Reading an antibody interface through its replacements

The target is a glutaredoxin domain-containing protein: MATKIVIYTGNSCPKCKRAKEMLKNCPVEVDIEELNVDEVPMHRQVLTKVYESNTLPTFIIGGNVYRGFDENIGKIMEVLGL

The starting antibody Fv, numbered sequentially along each chain: VH: QVQLQESGPGLVKPSETLSLTCTVSGGSVISKRYFWGWIRQPPGKGLEWIGSIFVAEDTDYNPSLKSRVTISVDTSKNQFSLKMNSMTAADTAVYYCARKTAPIYDKENYHYYISFDYWGQGTLVTVSS VL: QSALTQPPSVSGAPGQRVAISCTGSSANFGANSYFHWYQQLPRTAPKLLIYGTKLRASGVPDRFSGSQSGTSASLVITGLQPEDEADYFCQSYDKSLKAPVFGTGTKVTVL

Predicted complex (target, then binder):
Amino acid sequence: MATKIVIYTGNSCPKCKRAKEMLKNCPVEVDIEELNVDEVPMHRQVLTKVYESNTLPTFIIGGNVYRGFDENIGKIMEVLGL
Amino acid sequence: QVQLQESGPGLVKPSETLSLTCTVSGGSVISKRYFWGWIRQPPGKGLEWIGSIFVAEDTDYNPSLKSRVTISVDTSKNQFSLKMNSMTAADTAVYYCARKTAPIYDKENYHYYISFDYWGQGTLVTVSS
Amino acid sequence: QSALTQPPSVSGAPGQRVAISCTGSSANFGANSYFHWYQQLPRTAPKLLIYGTKLRASGVPDRFSGSQSGTSASLVITGLQPEDEADYFCQSYDKSLKAPVFGTGTKVTVL
Repeated sequence: MATKIVIYTGNSCPKCKRAKEMLKNCPVEVDIEELNVDEVPMHRQVLTKVYESNTLPTFIIGGNVYRGFDENIGKIMEVLGL
Repeated sequence: QVQLQESGPGLVKPSETLSLTCTVSGGSVISKRYFWGWIRQPPGKGLEWIGSIFVAEDTDYNPSLKSRVTISVDTSKNQFSLKMNSMTAADTAVYYCARKTAPIYDKENYHYYISFDYWGQGTLVTVSS
Repeated sequence: QSALTQPPSVSGAPGQRVAISCTGSSANFGANSYFHWYQQLPRTAPKLLIYGTKLRASGVPDRFSGSQSGTSASLVITGLQPEDEADYFCQSYDKSLKAPVFGTGTKVTVL
């Protein structure tokens, strides 16, 4: 079964771009759901109020919240078994 | 289980302000799981989203109505309210309050689709002199 | 003007199949948009029927099904029953308006 990854992104977010590219080229099967906070204001409301994050990208994987790409790439790779 | 009930005047004069209240029972109006919204339906016509409020703070409004709409929460009464200024005959409609699921992802609630899952019965508001 | 267009009416005899289309523009909706469907019985509030394009709300019989192709969604009712006579509205998120938008509505008549 593919690992579900929710990723909060924005329109002008180079780190989001890099994160999506890494996951796209990932050797393990992943199911990515992208939630763009600039296209859908509700996603920003949930990100800030529920996940208490002001950082893009923010990842939700297995119920765990990872705020920031560079800060969490090692942990994310570990969760994916890489 | 959750129930929503609209209350307020059925008749409003042109140029005046509509004020409606939705009483929520069986759930909390400050829940981080739900947005609380207003939707209207002119007689014999379709549905128009007016706006929503999240955690008593964050509002989001239909751009066509934004300049005349305010949604607020009274946490002590577990209610949320709509104020709409400068009413005209075109604003005559049934007004519904409704709950919208927030897309929250956890281990047991894999994800929610964003839809209006519970509605009040609706209240007709007529704008007439 | 609504960004989601539905036929004004469809009809069928009991036991028959009816389909309702909900068509959006590619400017406002994408292939990854989700469509929801609401049933509105006469003089009542709308009730969630289908969410996430194809998932049935609690208590909704499996004769109701939803699907999507591109920016167009479809609600299908098989085994049409007299109690299915109602107005049906689709709903999605309009990216240009940054708002939920409902379709123009379809009246289903059971003959």

All structures and outcomes here are computed predictions, with no laboratory measurement behind them.

Q: Is a design with heavy-chain Y to W at position 105 and light-chain Y to R at position 93 worth pursuing?

A: No, it is predicted to bind far worse than the template, the best design so far, which stays until beaten. Heavy-chain Y105 in CDR-H3 lay against target V6 and L35, and light-chain Y93 in CDR-L3 against target V40, both also forming hydrogen bonds. The new complex cannot be modelled reliably, leaving the cause open.

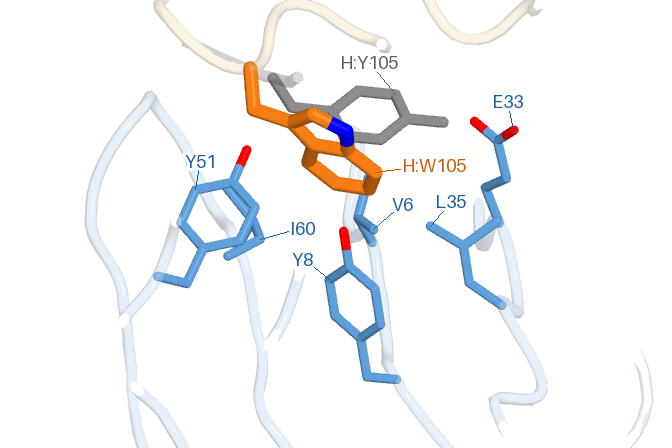
Heavy-chain Y to W at position 105, overlaid on the earlier pose near target V6, L35 and Y51, with the old side chain gray, the new orange and target residues blue. Only one of the repeated predictions is pictured each time, with dashes for its possible hydrogen bonds; the text goes by what most predictions agree on, which may be fewer bonds.

Q: Do heavy-chain T to R at position 59 and D to N at position 60 compromise recognition?

A: No, predicted recognition improves, and this becomes the template. In CDR-H2, N60 hydrogen-bonds to target Q45, which the aspartate only brushed, while position 59 remains peripheral. The amide's bond may outweigh losses elsewhere, including heavy-chain Y105's bond to target E33.

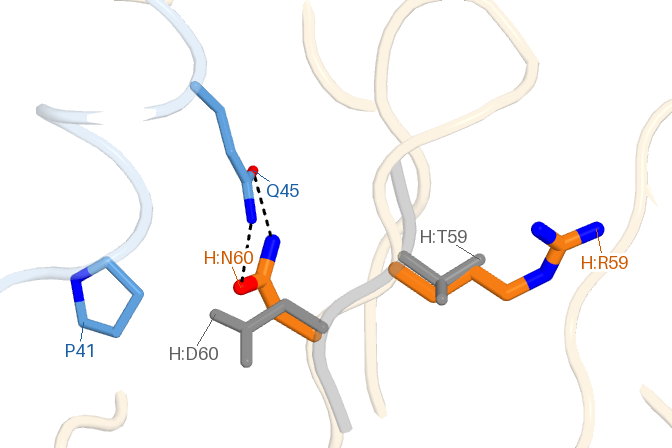
Heavy-chain T to R at position 59 and D to N at position 60, beside target P41 and Q45.

Q: Do heavy-chain I to G at position 104 and light-chain Y to V at position 93 make a weaker or stronger partner?

A: Much weaker, the prediction suggests. Heavy-chain I104 had covered target V50, and light-chain Y93 had hydrogen-bonded to the target E39 backbone. The smaller residues lose these contacts and the antibody shifts, suggesting that one or both anchored it.

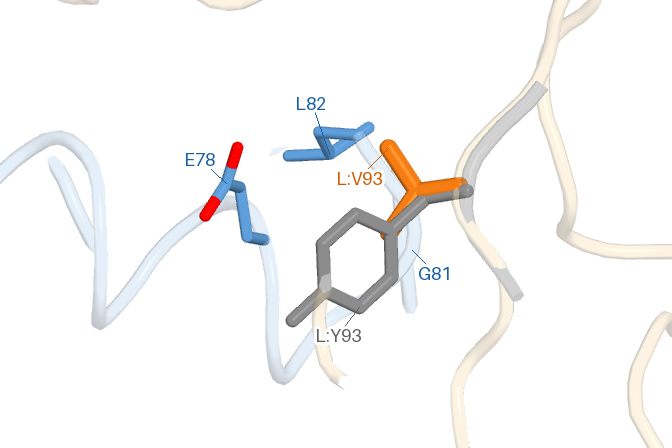
Light-chain Y to V at position 93, with the old binder overlaid on the new pose near target E78, G81 and L82.

Q: Do heavy-chain Y to F at position 105 and light-chain Y to K at position 34 make the antibody stick better?

A: Yes, predicted binding improves, and both enter the template. Heavy-chain F105 keeps target V6, L35 and the backbone bond to Y51, and adds I60. A ring without a hydroxyl plausibly suits this hydrophobic patch. Light-chain K34 in CDR-L1 only grazes target E33, losing the tyrosine's hydrogen bond.

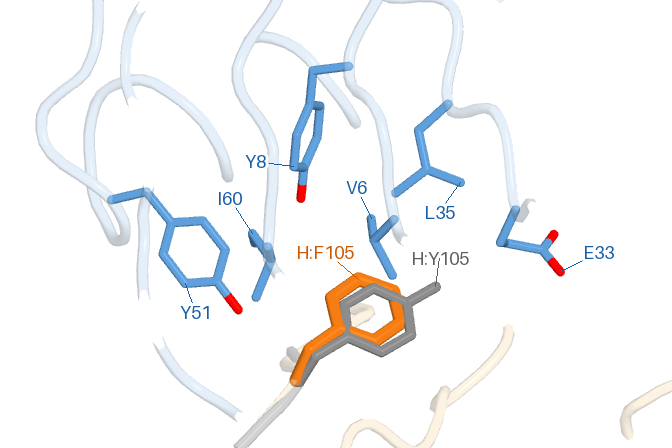
Heavy-chain Y to F at position 105, among target V6, L35, Y51 and I60.

Q: How do heavy-chain F to Y at position 35 and A to G at position 56 affect recognition?

A: Predicted recognition suffers. In CDR-H1, F35 rested on target M42 and V46. Tyrosine keeps M42 but trades V46 for a hydrogen bond to Q45, perhaps a poor exchange for nonpolar contact. Neither residue at position 56 steadily touches the target.

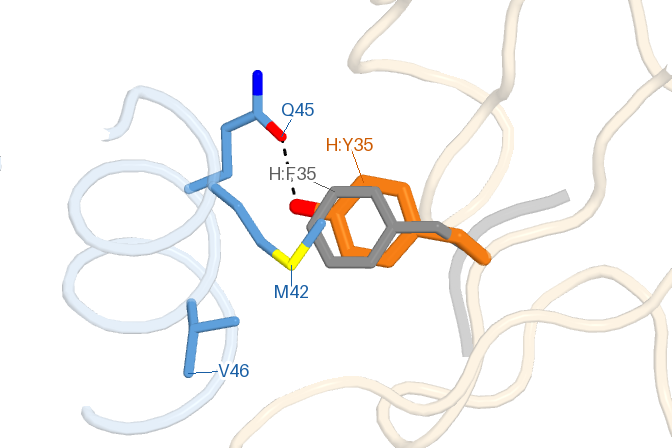
Heavy-chain F to Y at position 35, near target M42, Q45 and V46.

Q: Is heavy-chain F to Y at position 54, with N to D at position 109, worth pursuing?

A: Not for predicted binding, which is about unchanged, so the template stays. Either ring at CDR-H2 position 54 lies along target Q45, V46 and K49, so the hydroxyl seems tolerated. Position 109 makes no lasting contact either way.

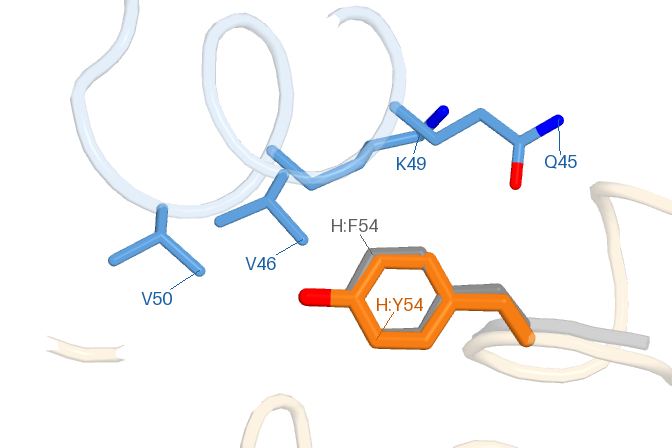
Heavy-chain F to Y at position 54, beside target Q45, V46 and K49.

Q: Do heavy-chain Y to P at position 112 and I to Q at position 114 compromise recognition?

A: No, modelled recognition improves, and both join the template. P112 meets target E33, where tyrosine had no steady contact, and light-chain K34 gains a salt bridge to E33. Position 114 remains marginal. Proline may favorably constrain CDR-H3, though its effect is not isolated.

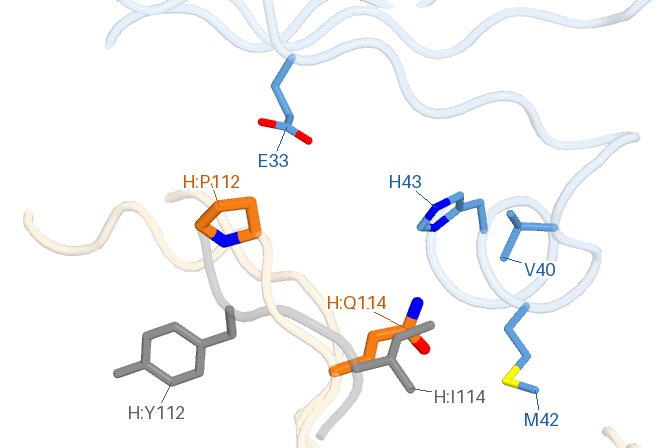
Heavy-chain Y to P at position 112 and I to Q at position 114, near target E33, V40, M42 and H43.

Q: Do heavy-chain D to H at position 58 and F to N at position 105 give a weaker or stronger partner?

A: Far weaker, by prediction. D58 formed a salt bridge with target K49, and F105 covered target V6, L35 and I60. Losing either the charge or the hydrophobic ring could be costly, but no dependable structure emerges to show which.

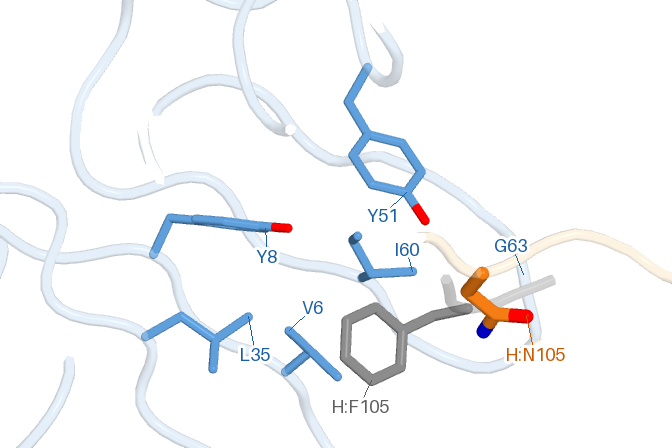
Heavy-chain F to N at position 105, overlaid on the earlier pose near target V6, L35 and I60.

Q: Would heavy-chain F to I at position 35 and F to M at position 54 tighten binding?

A: No, predicted binding is much worse. I35 keeps target M42 but loses V46, while M54 keeps target V46 but loses Q45 and K49. These side chains apparently cannot cover the target helix as the rings do.

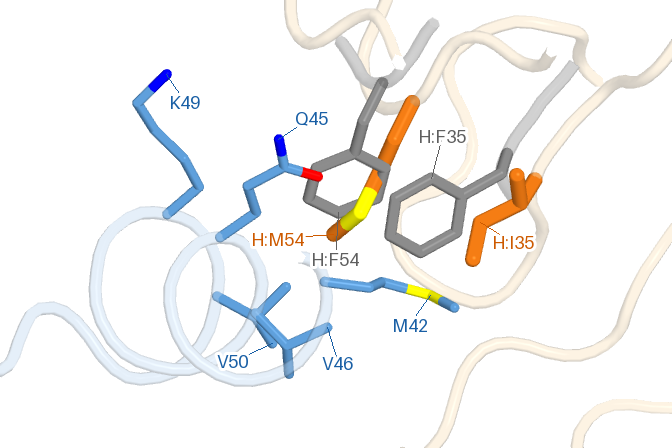
Heavy-chain F to I at position 35 and F to M at position 54, near target M42, Q45, V46 and K49.

Q: What do heavy-chain I to M at position 104 and Y to G at position 110 do to recognition?

A: It declines in the prediction. M104 still touches target V50, but G110 abandons the tyrosine's contacts with target K4 and V6, making the missing ring the likelier cause.

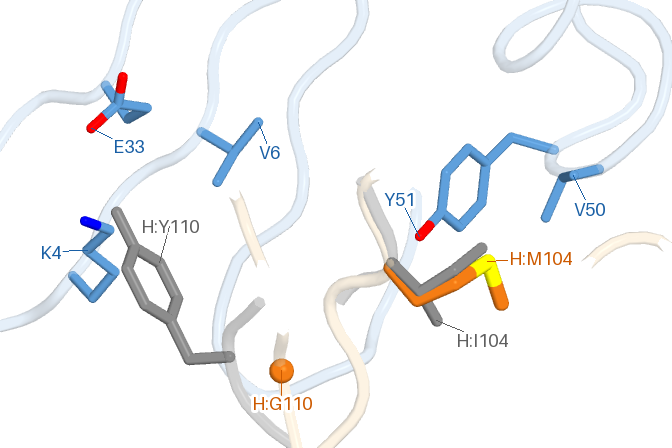
Heavy-chain I to M at position 104 and Y to G at position 110, near target K4, V6 and V50.

Q: Is heavy-chain F to L at position 54, with light-chain K to R at position 98, worth pursuing?

A: No, it is expected to bind worse. Heavy-chain L54 retains target Q45 and V46 but not K49. Light-chain R98 stays against target P41 but loses the lysine's hydrogen bond to the D38 backbone. Either loss could matter.

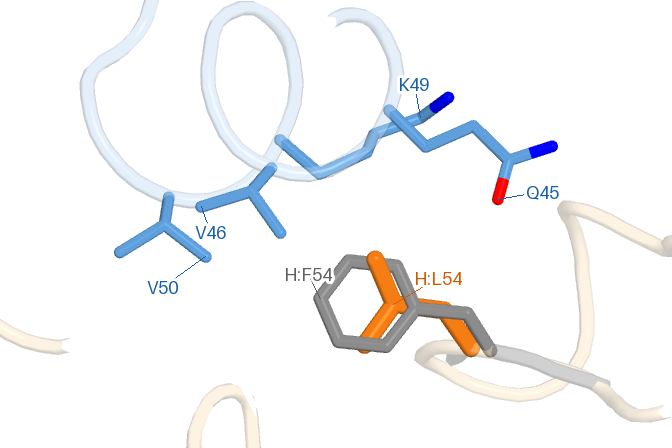
Heavy-chain F to L at position 54, beside target Q45, V46 and K49.

Q: Do heavy-chain F to Y at position 35 and Y to L at position 110 compromise recognition?

A: Yes, severely in the prediction. Y35 again exchanges target V46 for Q45, and L110 lets go of target V6 and only skims K4. Heavy-chain F105 also loses target I60, suggesting a wider disturbance.

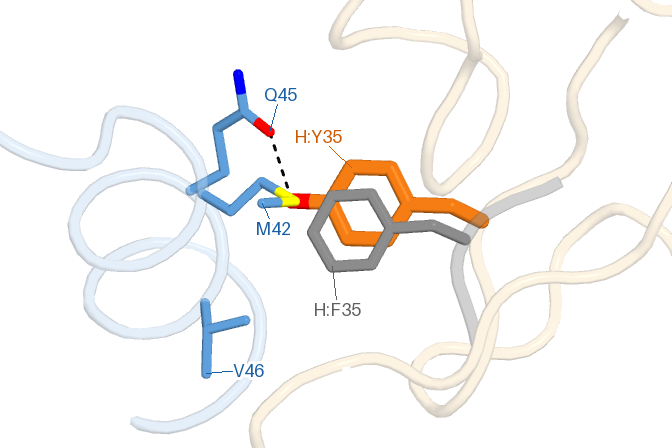
Heavy-chain F to Y at position 35, with target M42, Q45 and V46.

Q: Do heavy-chain S to A at position 52 and Y to L at position 110 make a weaker or stronger partner?

A: Weaker, as modelled. A52 loses a faint contact with target M42, and L110 leaves target K4 and V6. Heavy-chain P112 and light-chain K34 both release target E33, so the tyrosine may help position its neighbors.

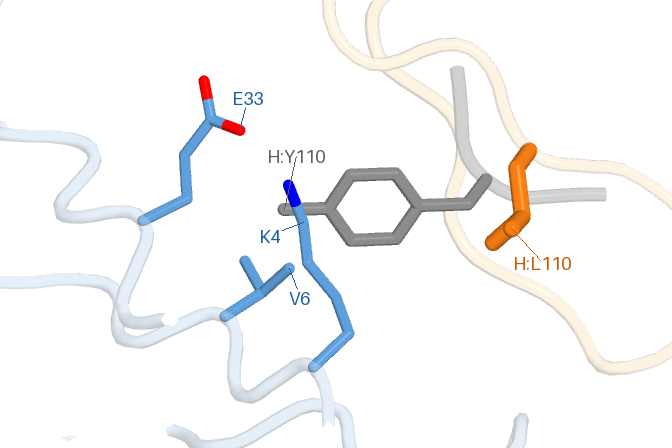
Heavy-chain Y to L at position 110, near target K4, V6 and E33.

Q: Do heavy-chain E to Q at position 57 and K to H at position 107 help the antibody stick?

A: No, predicted binding stays roughly level, and neither is kept. Neutral Q57 loses a salt bridge to target K49. H107 hydrogen-bonds to the target G62 backbone and contacts G63, both of which lysine merely brushed. Gain and loss may cancel.

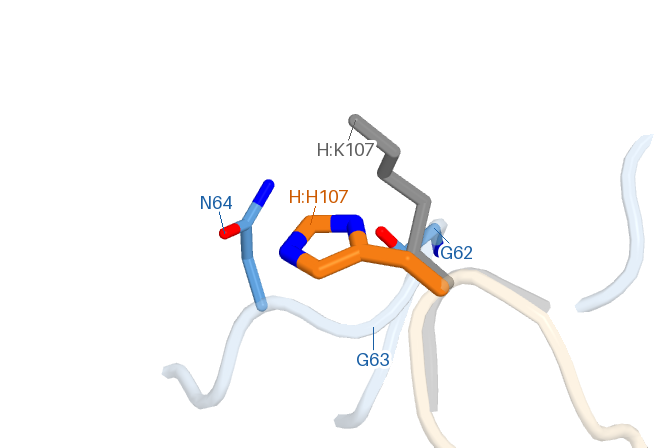
Heavy-chain K to H at position 107, beside target G62, G63 and N64.

Q: How do heavy-chain F to V at position 35 and light-chain Y to S at position 93 affect recognition?

A: Predicted recognition falls sharply. Heavy-chain V35 keeps target M42 but loses V46, and light-chain S93 loses target E39 and V40. Both seem too short to replace the rings.

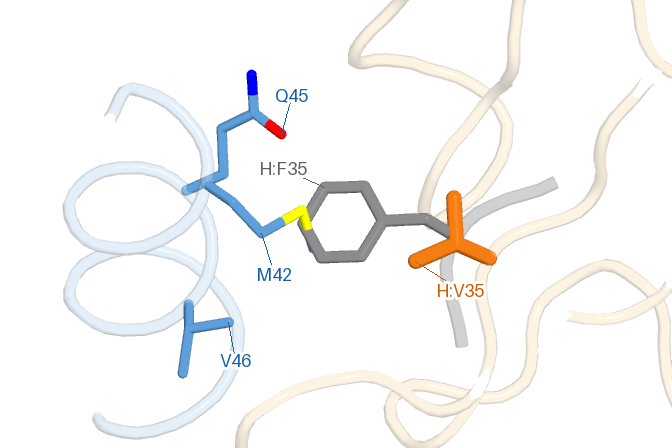
Heavy-chain F to V at position 35, near target M42, Q45 and V46.

Q: Is heavy-chain F to E at position 54, with Y to I at position 110, worth pursuing?

A: No, computed binding is far worse. The antibody shifts, E54 leaves target Q45, V46 and K49 for M42, and I110 only grazes target K4. Despite the nearby lysine, a carboxylate seems a poor substitute for the ring.

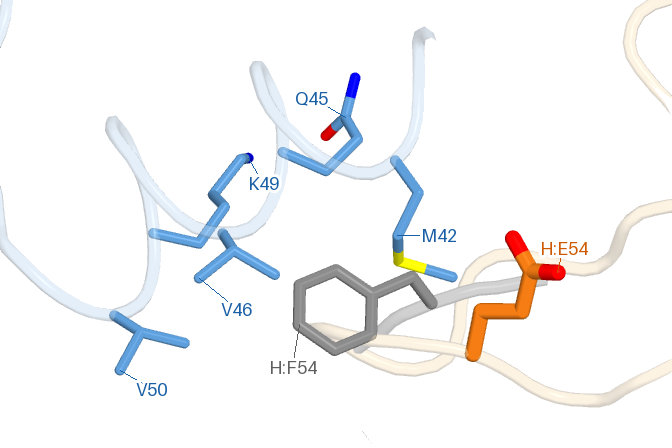
Heavy-chain F to E at position 54, near target M42, Q45, V46 and K49.

Q: Do heavy-chain P to S at position 103 and Y to D at position 110 compromise recognition?

A: Yes, predicted recognition worsens. Position 103 touches the target lightly either way. D110 loses target V6 and forms no salt bridge with K4, again suggesting that ring contact matters here.

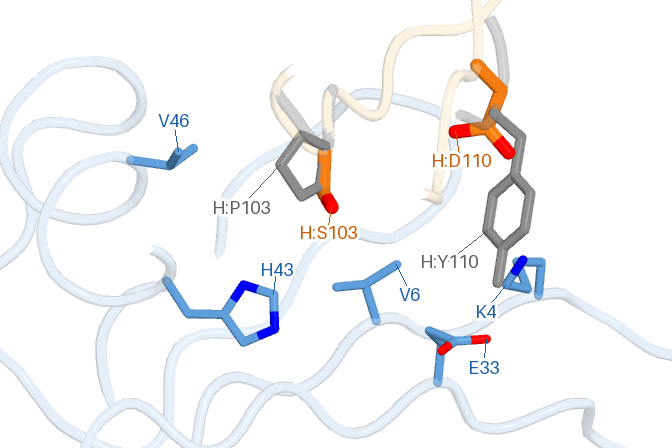
Heavy-chain P to S at position 103 and Y to D at position 110, near target K4, V6, H43 and V46.

The best design carries heavy-chain R59, N60, F105, P112 and Q114 with light-chain K34, and is predicted to bind far better than the start: VH: QVQLQESGPGLVKPSETLSLTCTVSGGSVISKRYFWGWIRQPPGKGLEWIGSIFVAEDRNYNPSLKSRVTISVDTSKNQFSLKMNSMTAADTAVYYCARKTAPIFDKENYHPYQSFDYWGQGTLVTVSS VL: QSALTQPPSVSGAPGQRVAISCTGSSANFGANSKFHWYQQLPRTAPKLLIYGTKLRASGVPDRFSGSQSGTSASLVITGLQPEDEADYFCQSYDKSLKAPVFGTGTKVTVL

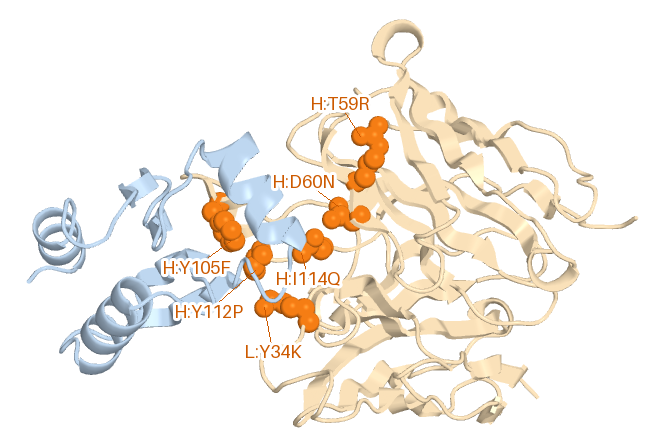
The final complex, with the target pale blue, the binder pale orange and side chains differing from the start as orange spheres.

Against this target, the predictions favor aromatic cover, though replacements came in pairs and individual roles are inferred. Along the target helix, they favor heavy-chain F35 against M42 and V46, F or Y at position 54 against Q45, V46 and K49, and a hydrophobic residue at position 104 against V50. On the target strands, they favor heavy-chain F105 against V6, L35 and I60, and Y110 against K4 and V6.

Polar contacts complete the favored interface: heavy-chain acids, particularly D58, at target K49, heavy-chain N60 at target Q45, and light-chain K34 beside heavy-chain P112 at target E33. Light-chain Y93 and K98 hold the backbone of target E39 and D38. The predictions discourage nonaromatic replacements of these rings, even hydrophobic ones, as well as tyrosine at heavy-chain position 35 and possibly tryptophan at position 105.